Researcher: The target is bacterial methionine synthase: MATPLNVLLADLMEEEVIEGVRQMLSEGLNPQEIFAELQKGMTEVGERYQGGEYFLPEMLMAADIFKTASGLIQEKVKVESGPKLARMVLGTVAGDIHDIGKNIVSLIFSSNGFEVIDIGVDVPPERFVAAVKEYRPQLVGLSCLLTVAFDAMKATVEVLERAGLRQDVKILIGGGSVTEETCQYVGADRYCPDAPAGVRIAKEVLGI

The starting minibinder is: SRRKREMAFAVQLLANPEINDKLDNLFQRLLAREDVARTEREFFETLDFLRDEYGLTEEQLAIVHRLFFRFVLVFFLKQ

A model of the two together, with the target as the first chain:
Amino acid sequence: MATPLNVLLADLMEEEVIEGVRQMLSEGLNPQEIFAELQKGMTEVGERYQGGEYFLPEMLMAADIFKTASGLIQEKVKVESGPKLARMVLGTVAGDIHDIGKNIVSLIFSSNGFEVIDIGVDVPPERFVAAVKEYRPQLVGLSCLLTVAFDAMKATVEVLERAGLRQDVKILIGGGSVTEETCQYVGADRYCPDAPAGVRIAKEVLGI
Amino acid sequence: SRRKREMAFAVQLLANPEINDKLDNLFQRLLAREDVARTEREFFETLDFLRDEYGLTEEQLAIVHRLFFRFVLVFFLKQ
């Protein structure tokens, strides 16, 4: 009986987590289920930190293990082929460099049949414009964790509008500080409270 | 690996009690969702503190900046 993946992560057993993910992927387990087990482990790490069992170094170790493990899942999902429902250009807006939340969005959307074109972090509005012109996506995803970057989201929407591209795409926003009020402020189409909800919202706005 | 080197740097940095206490205070307030915008501002002020008082290079400060987002991952996942 193998130790559950969430327990391995919560106990900071890096090598065992990585090998467990590799094995589960090779056995054809559902990538979203593997990711859910990693999320359970991270929730326990957070509880141990708040309860005083863990300190900042343990939190850093857990986050690093999670990022590495989720990256393996993302690579596997990326190489799997099949008809795509739609294409999304995804980036973290200027002034914000968070990538783990964006990578979670990329994983969940890719697992649900979307082609995700991840253009990185700290992305200026002009690079969003260039990506929309090049890839002609149906969706643009704006990721933002820091509240100080909300104006950068607004600027990105405005630059897409000035380029004549606003009507070509549906703009979804997400991130830990983002709310429905933020969505209205920046002029986006929809706010996504989490990545699974984002997939449902994306299908809804595209009529698929 | 580069990520392993960055983690080793972070662990060494956090061994300094003053630095650890500043970052822990910021992270605990963020987890409590108290005055998030102020906490974000104070994080950037902490980067200036590390540059000015401990002589961290811009590369090292970028590592600290990336690690801050990793701390927030735990906050995000508890939701």
């Amino acid at each position: 009986m193998a130790t559950p993946l969430n327990v391995l992560l919560a106990d900071l057993m890096e090598e065992e987590v990585i090998e467990g993910v590799r094995q589960m992927l090779s056995e054809g387990l559902n990538p979203q289920e593997i990711f859910a087990e990693l999320q359970k482990g991270m929730t326990e790490v957070g509880e141990r930190y708040q309860g005083g069992e863990y300190f900042l170094p343990e939190m850093l170790m857990a986050a690093d293990i999670f990022k590495t493990a989720s990256g393996l899942i993302q690579e596997k999902v990326k190489v799997e082929s099949g008809p795509k429902l739609a294409r999304m250009v995804l980036g973290t807006v200027a002034g914000d460099i968070h990538d783990i939340g964006k990578n979670i969005v990329s994983l969940i959307f890719s697992s649900n049949g979307f082609e995700v074109i991840d253009i990185g972090v700290d992305v200026p509005p002009e690079r969003f414009v260039a990506a929309v012109k090049e890839y002609r996506p149906q969706l643009v995803g704006l990721s933002c964790l820091l509240t100080v970057a909300f104006d950068a989201m607004k600027a990105t929407v405005e630059v897409l509008e000035r380029a004549g591209l606003r009507q070509d795409v549906k703009i979804l926003i997400g991130g830990g500080s983002v709310t429905e009020e933020t969505c209205q402020y920046v002029g986006a189409d929809r706010y996504c409270p989490d990545a699974p909800a984002g997939v449902r919202i994306a299908k809804e706005v595209l009529g698929i | 690996s580069r990520r392993k080197r960055e983690m080793a740097f972070a662990v060494q940095l956090l061994a300094n009690p003053e630095i650890n206490d500043k970052l822990d205070n910021l992270f605990q307030r963020l987890l409590a969702r108290e005055d998030v915008a102020r906490t974000e501002r104070e994080f950037f002020e902490t980067l200036d503190f590390l540059r000015d008082e401990y002589g961290l290079t811009e590369e090292q400060l970028a590592i600290v900046h990336r690690l801050f987002f990793r701390f927030v991952l735990v906050f995000f996942l508890k939701q």

Modeller: All structures and effects on binding described here are computed predictions, not laboratory measurements.

Researcher: Take F71->A, in binder helix 4. The starting design has no reliable placement on the target, so F71's contacts are unknown. Which way, if any, would this move binding?

Modeller: Sharply upward, in the prediction, and this mutant becomes the working design. A71 rests against target L60. The bulky ring probably kept the helix from settling onto this hydrophobic surface, where a methyl group fits.

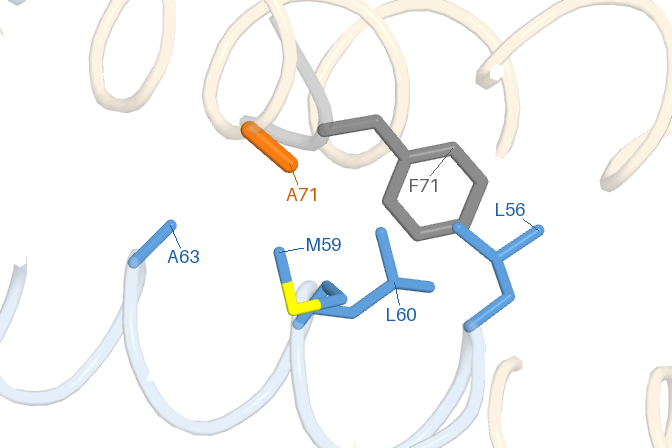
F71->A, with the old side chain gray, the new one orange, and target L56, M59, L60 and A63 blue. The close-ups each come from a single predicted structure, whose polar contacts are dashed; the text follows the consensus of the predictions, so the two can differ.

Researcher: Binder K4, in helix 1, forms a salt bridge with target E14. Is K4->R harmful or helpful to the complex?

Modeller: Neither; it is predicted to be roughly neutral, so K4 stays. Arginine pairs with target E15 instead, apparently an even trade, although binder R33, E40 and F69 lose contacts elsewhere.

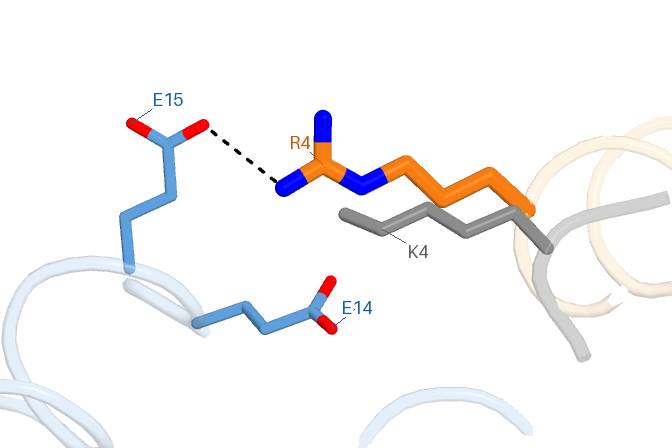
K4->R beside target E14 and E15.

Researcher: Binder A71 touches target L60, while binder L77, in the terminal loop, has no consistent partner. Are A71->L and L77->M together an upgrade?

Modeller: No, a predicted downgrade, and neither is kept. L71 meets target M59 and L60, and M77 grazes target G175 and G176. Renewed crowding at 71 would fit the phenylalanine result, but the mutations aren't separated here.

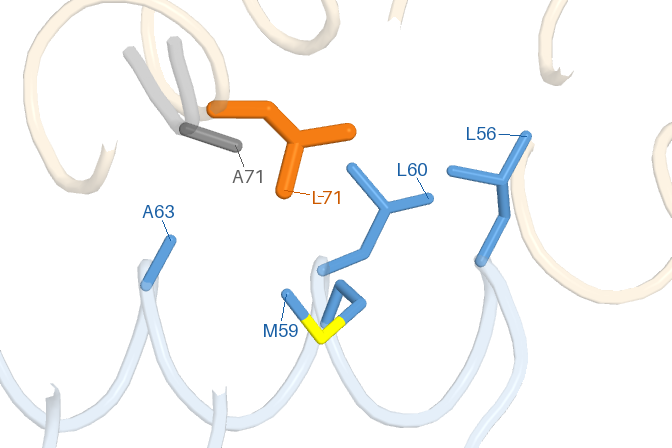
A71->L among target L56, M59, L60 and A63.

Researcher: In binder helix 3, E40 lies against target L146 and T147, hydrogen-bonding to the latter's side chain and backbone, and F44 brushes target L146. Suppose E40->L and F44->R were introduced. What would happen?

Modeller: Binding is expected to weaken, so both are dropped. The binder shifts, with L40 just reaching target G95 and R44 forming a salt bridge with target D122. Leucine cannot replace glutamate's hydrogen bonds, a plausible cost, though either mutation could be responsible.

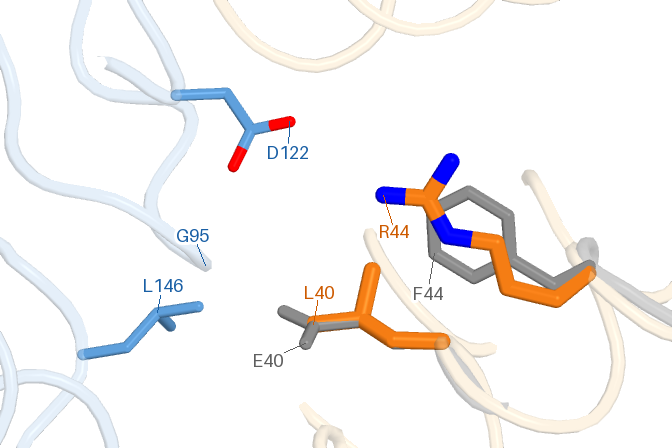
E40->L and F44->R near target G95, D122 and L146, with the old binder overlaid on the new pose.

Researcher: Binder M7, in helix 1, nestles against target L60, M61 and D64. Would M7->W count as affinity-maturing?

Modeller: No, it erodes predicted affinity severely, and M7 stays. Tryptophan keeps those neighbours and hydrogen-bonds to target D64, but binder L14 loses target L60 and binder R33 loses its bond to target G176. The rigid ring may disturb a fit that flexible methionine allows.

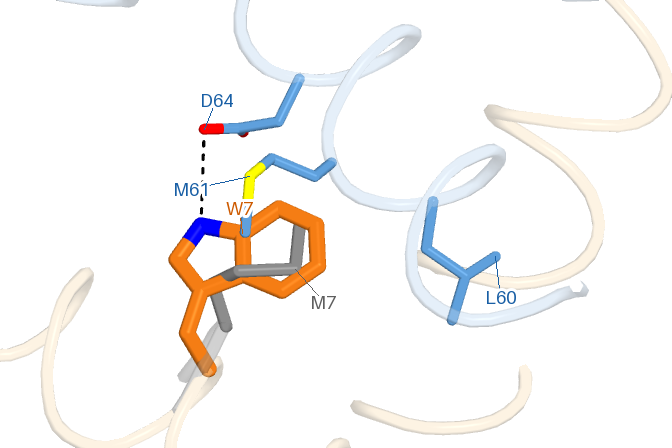
M7->W with target L60, M61 and D64.

Researcher: Binder L77 still lacks a steady partner. In what direction, if any, would L77->F move binding?

Modeller: Predicted binding stays put, and leucine remains. The ring leans on target G101, perhaps too superficially to matter.

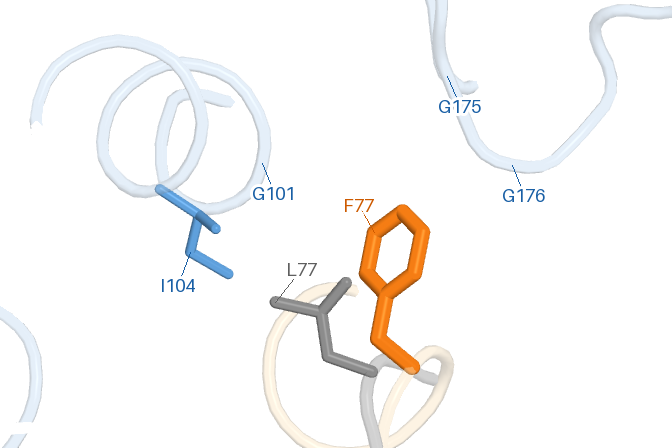
L77->F near target G101, I104, G175 and G176.

Researcher: Binder L73, in helix 4, contacts target I100, G101 and L145. Is L73->E harmful or helpful?

Modeller: Helpful, by the prediction, and it joins the working design. E73 hydrogen-bonds to target H98 and the backbone of I100 and G101, while still touching I100 and L145. Binder E40 also gains a bond to target V148's backbone. Backbone NH groups at the start of a helix suit a carboxylate, which probably outweighs repulsion from nearby target D99.

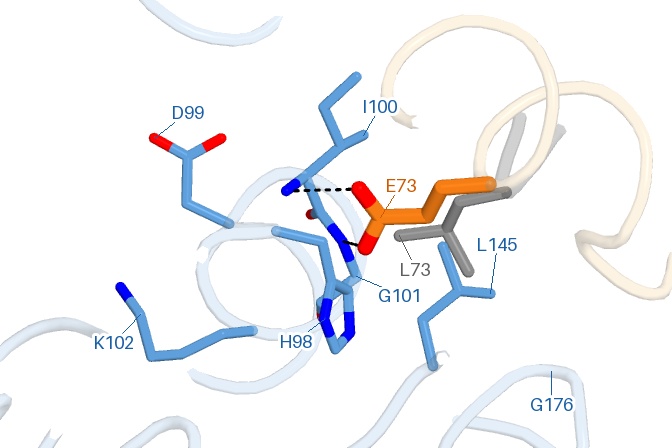
L73->E with target H98, D99, I100, G101 and L145.

Researcher: Binder V11, in helix 1, sits against target P57. Is V11->G an upgrade over the working design?

Modeller: No, a predicted sideways move, so V11 stays. Glycine holds no lasting contact, while binder H65 picks up target I97. The valine's contact seems to contribute little.

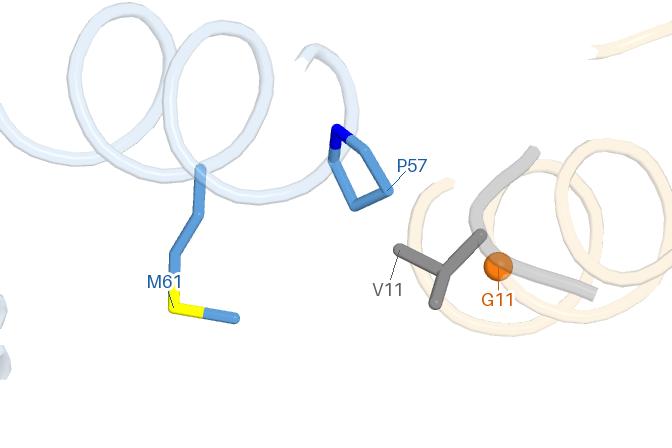
V11->G beside target P57 and M61.

Researcher: Binder F75, in helix 4, lies on target M42, V45, G46 and M59. What would happen to binding with F75->Y?

Modeller: Little change is expected, and F75 is retained. Tyrosine keeps target G46 and hydrogen-bonds to target Q50, but gives up the other contacts, and binder V11 leaves target P57. The polar gain may offset the lost packing.

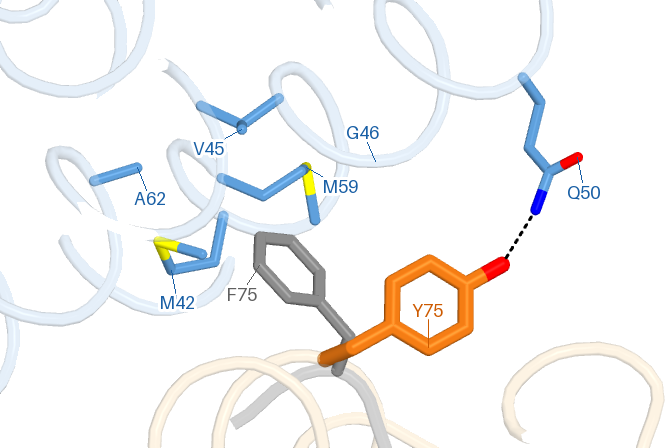
F75->Y among target M42, V45, G46, Q50 and M59.

Researcher: Back to binder V11, on target P57. Would V11->Y mature affinity?

Modeller: No, computed affinity stays flat, and valine remains. Tyrosine touches target P57 and M61 and hydrogen-bonds to P57's backbone. With glycine also neutral, this looks like a tolerant position.

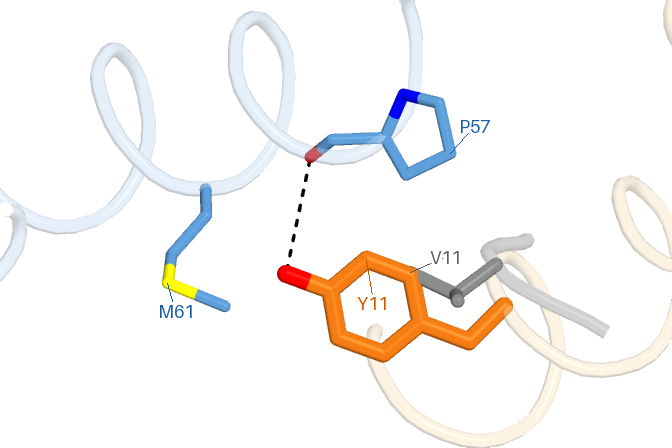
V11->Y beside target P57 and M61.

Researcher: Binder V36, in helix 3, touches target T147. Which way, if any, would V36->Q move binding?

Modeller: Upward, as modelled, and it is carried forward. Glutamine keeps that contact and hydrogen-bonds to target S177 and the backbone of L145, while binder D24 gains target Y49. The amide likely helps by reaching polar groups that valine cannot satisfy.

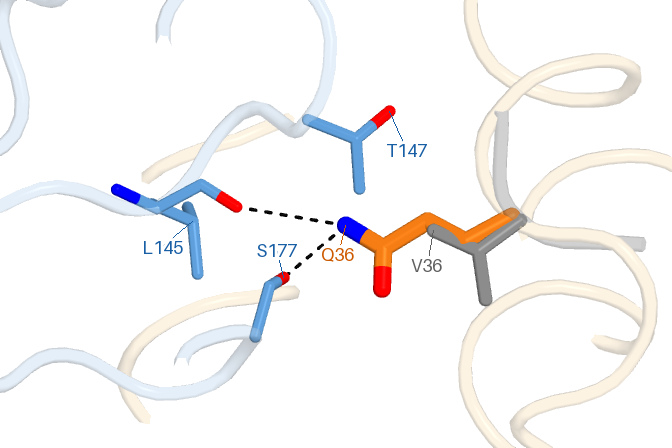
V36->Q with target L145, T147 and S177.

Researcher: Binder V72, in helix 4, only skims target L145. Would V72->R harm or help the complex?

Modeller: It is predicted to harm it greatly, so V72 stays. Arginine presses on target L145, and binder Q36 loses its bond to that residue's backbone, although binder K78 gains target Q39. A long, charged side chain probably crowds this hydrophobic spot.

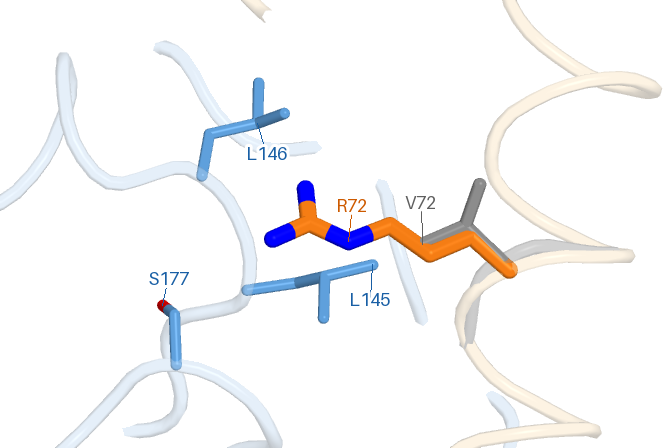
V72->R near target L145, L146 and S177.

Researcher: In the same helix, binder R70 touches target A63, K67 and I100 and forms a salt bridge with D64, though K67 shares its charge. Binder F76 rests on target L145 and G176. Are R70->D and F76->W an upgrade?

Modeller: Yes, a predicted upgrade, and both enter the working design. D70 forms a salt bridge with target K67 and still touches I100, while W76 extends the ring's contacts to target S177. Binder R3 gains a hydrogen bond to target T68, though binder R66 now sits near the like-charged K67. Better charge pairing, a broader ring or both could explain the gain.

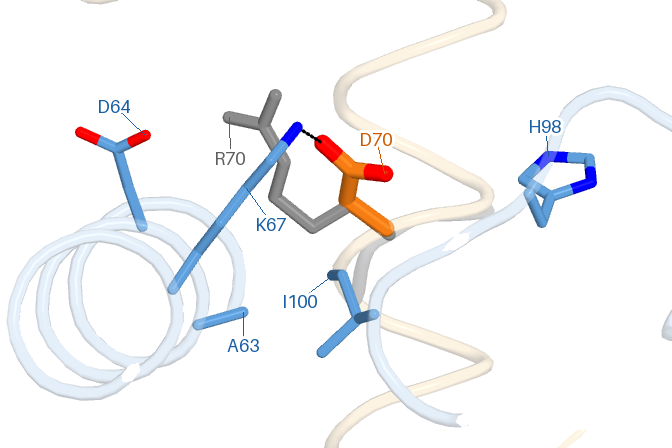
R70->D with target A63, D64, K67, H98 and I100.

Researcher: Binder Q36 now simply rests on target T147, and Q79, at the binder's tip, has no stable contact. Suppose Q36->V and Q79->L were introduced. What would happen?

Modeller: Binding is predicted to improve, and both are kept. V36 scarcely reaches target T147, while L79 settles against target F35, F66 and I104. Covering that hydrophobic patch is a plausible reason, and glutamine may have become dispensable without its hydrogen bonds, but this mutant doesn't separate the effects.

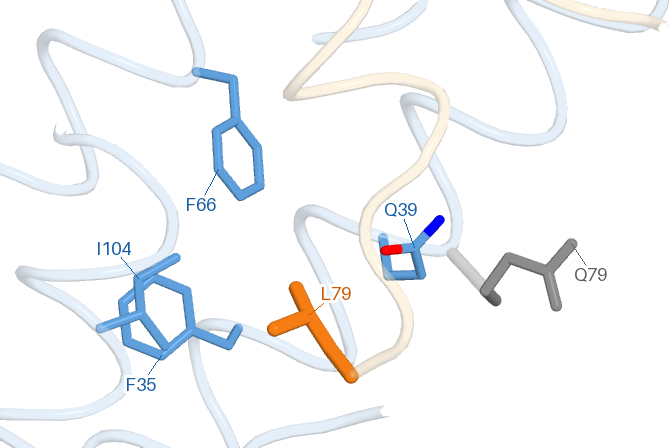
Q79->L near target F35, Q39, F66 and I104, with the old binder overlaid on the new pose.

Researcher: Binder Q28, in helix 2, touches target Y49, and binder W76 covers target L145, G176 and S177. Would Q28->V with W76->S be affinity-maturing?

Modeller: No, the pair erodes predicted affinity and is dropped. V28 still meets target Y49, but S76 only grazes target G176. Binder L31 and V74 also lose target Y49 and M42, respectively. Removing the large ring may be the cost, though a role for position 28 can't be excluded.

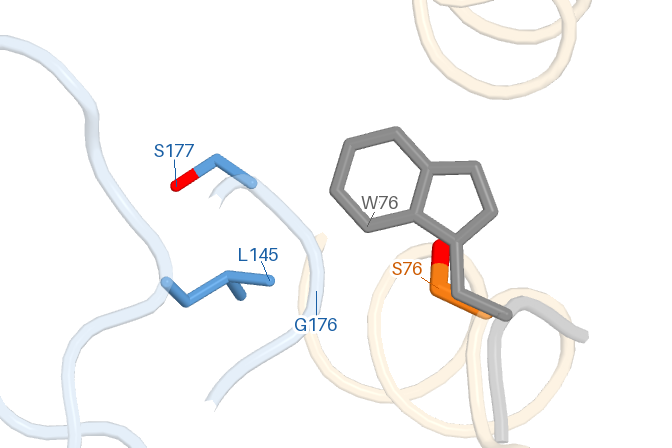
W76->S beside target L145, G176 and S177.

Researcher: Which design comes out best overall?

Modeller: The one carrying F71->A, L73->E, R70->D, F76->W and Q79->L, with valine restored at 36. Its predicted binding is far better than the start's, and its interface is confidently modelled. Its sequence is: SRRKREMAFAVQLLANPEINDKLDNLFQRLLAREDVARTEREFFETLDFLRDEYGLTEEQLAIVHRLFFDAVEVFWLKL

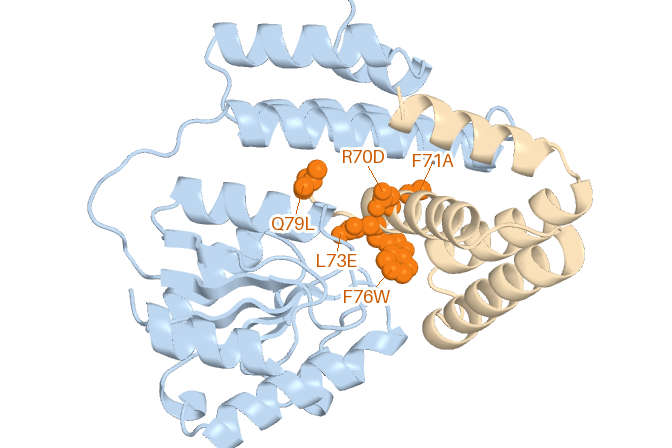
The whole final complex, with the target pale blue, the binder pale orange and side chains that differ from the start as orange spheres.

Researcher: What does this target want from a binder?

Modeller: The predictions favor an interface built around binder helix 4, with a small residue at 71 against target L60 and a glutamate at 73 to accept hydrogen bonds from the backbone of target I100 and G101. Hydrophobic residues at binder 69, 74 and 75 pack around them. On the evidence of paired mutations, they also favor an acid at 70 facing target K67, a large aromatic at 76 over target L145, G176 and S177, and leucine at 79 against target F35, F66 and I104.

Elsewhere on the binder, they favor methionine at 7 and probably a hydrogen-bonding glutamate at 40 beside target T147. Glutamine at 36 helps in one setting but isn't essential, and positions 4, 11, 75 and 77 tolerate the substitutions described. The things to avoid are bulk at 71, tryptophan at 7 and arginine at 72, even where a larger side chain adds contacts of its own.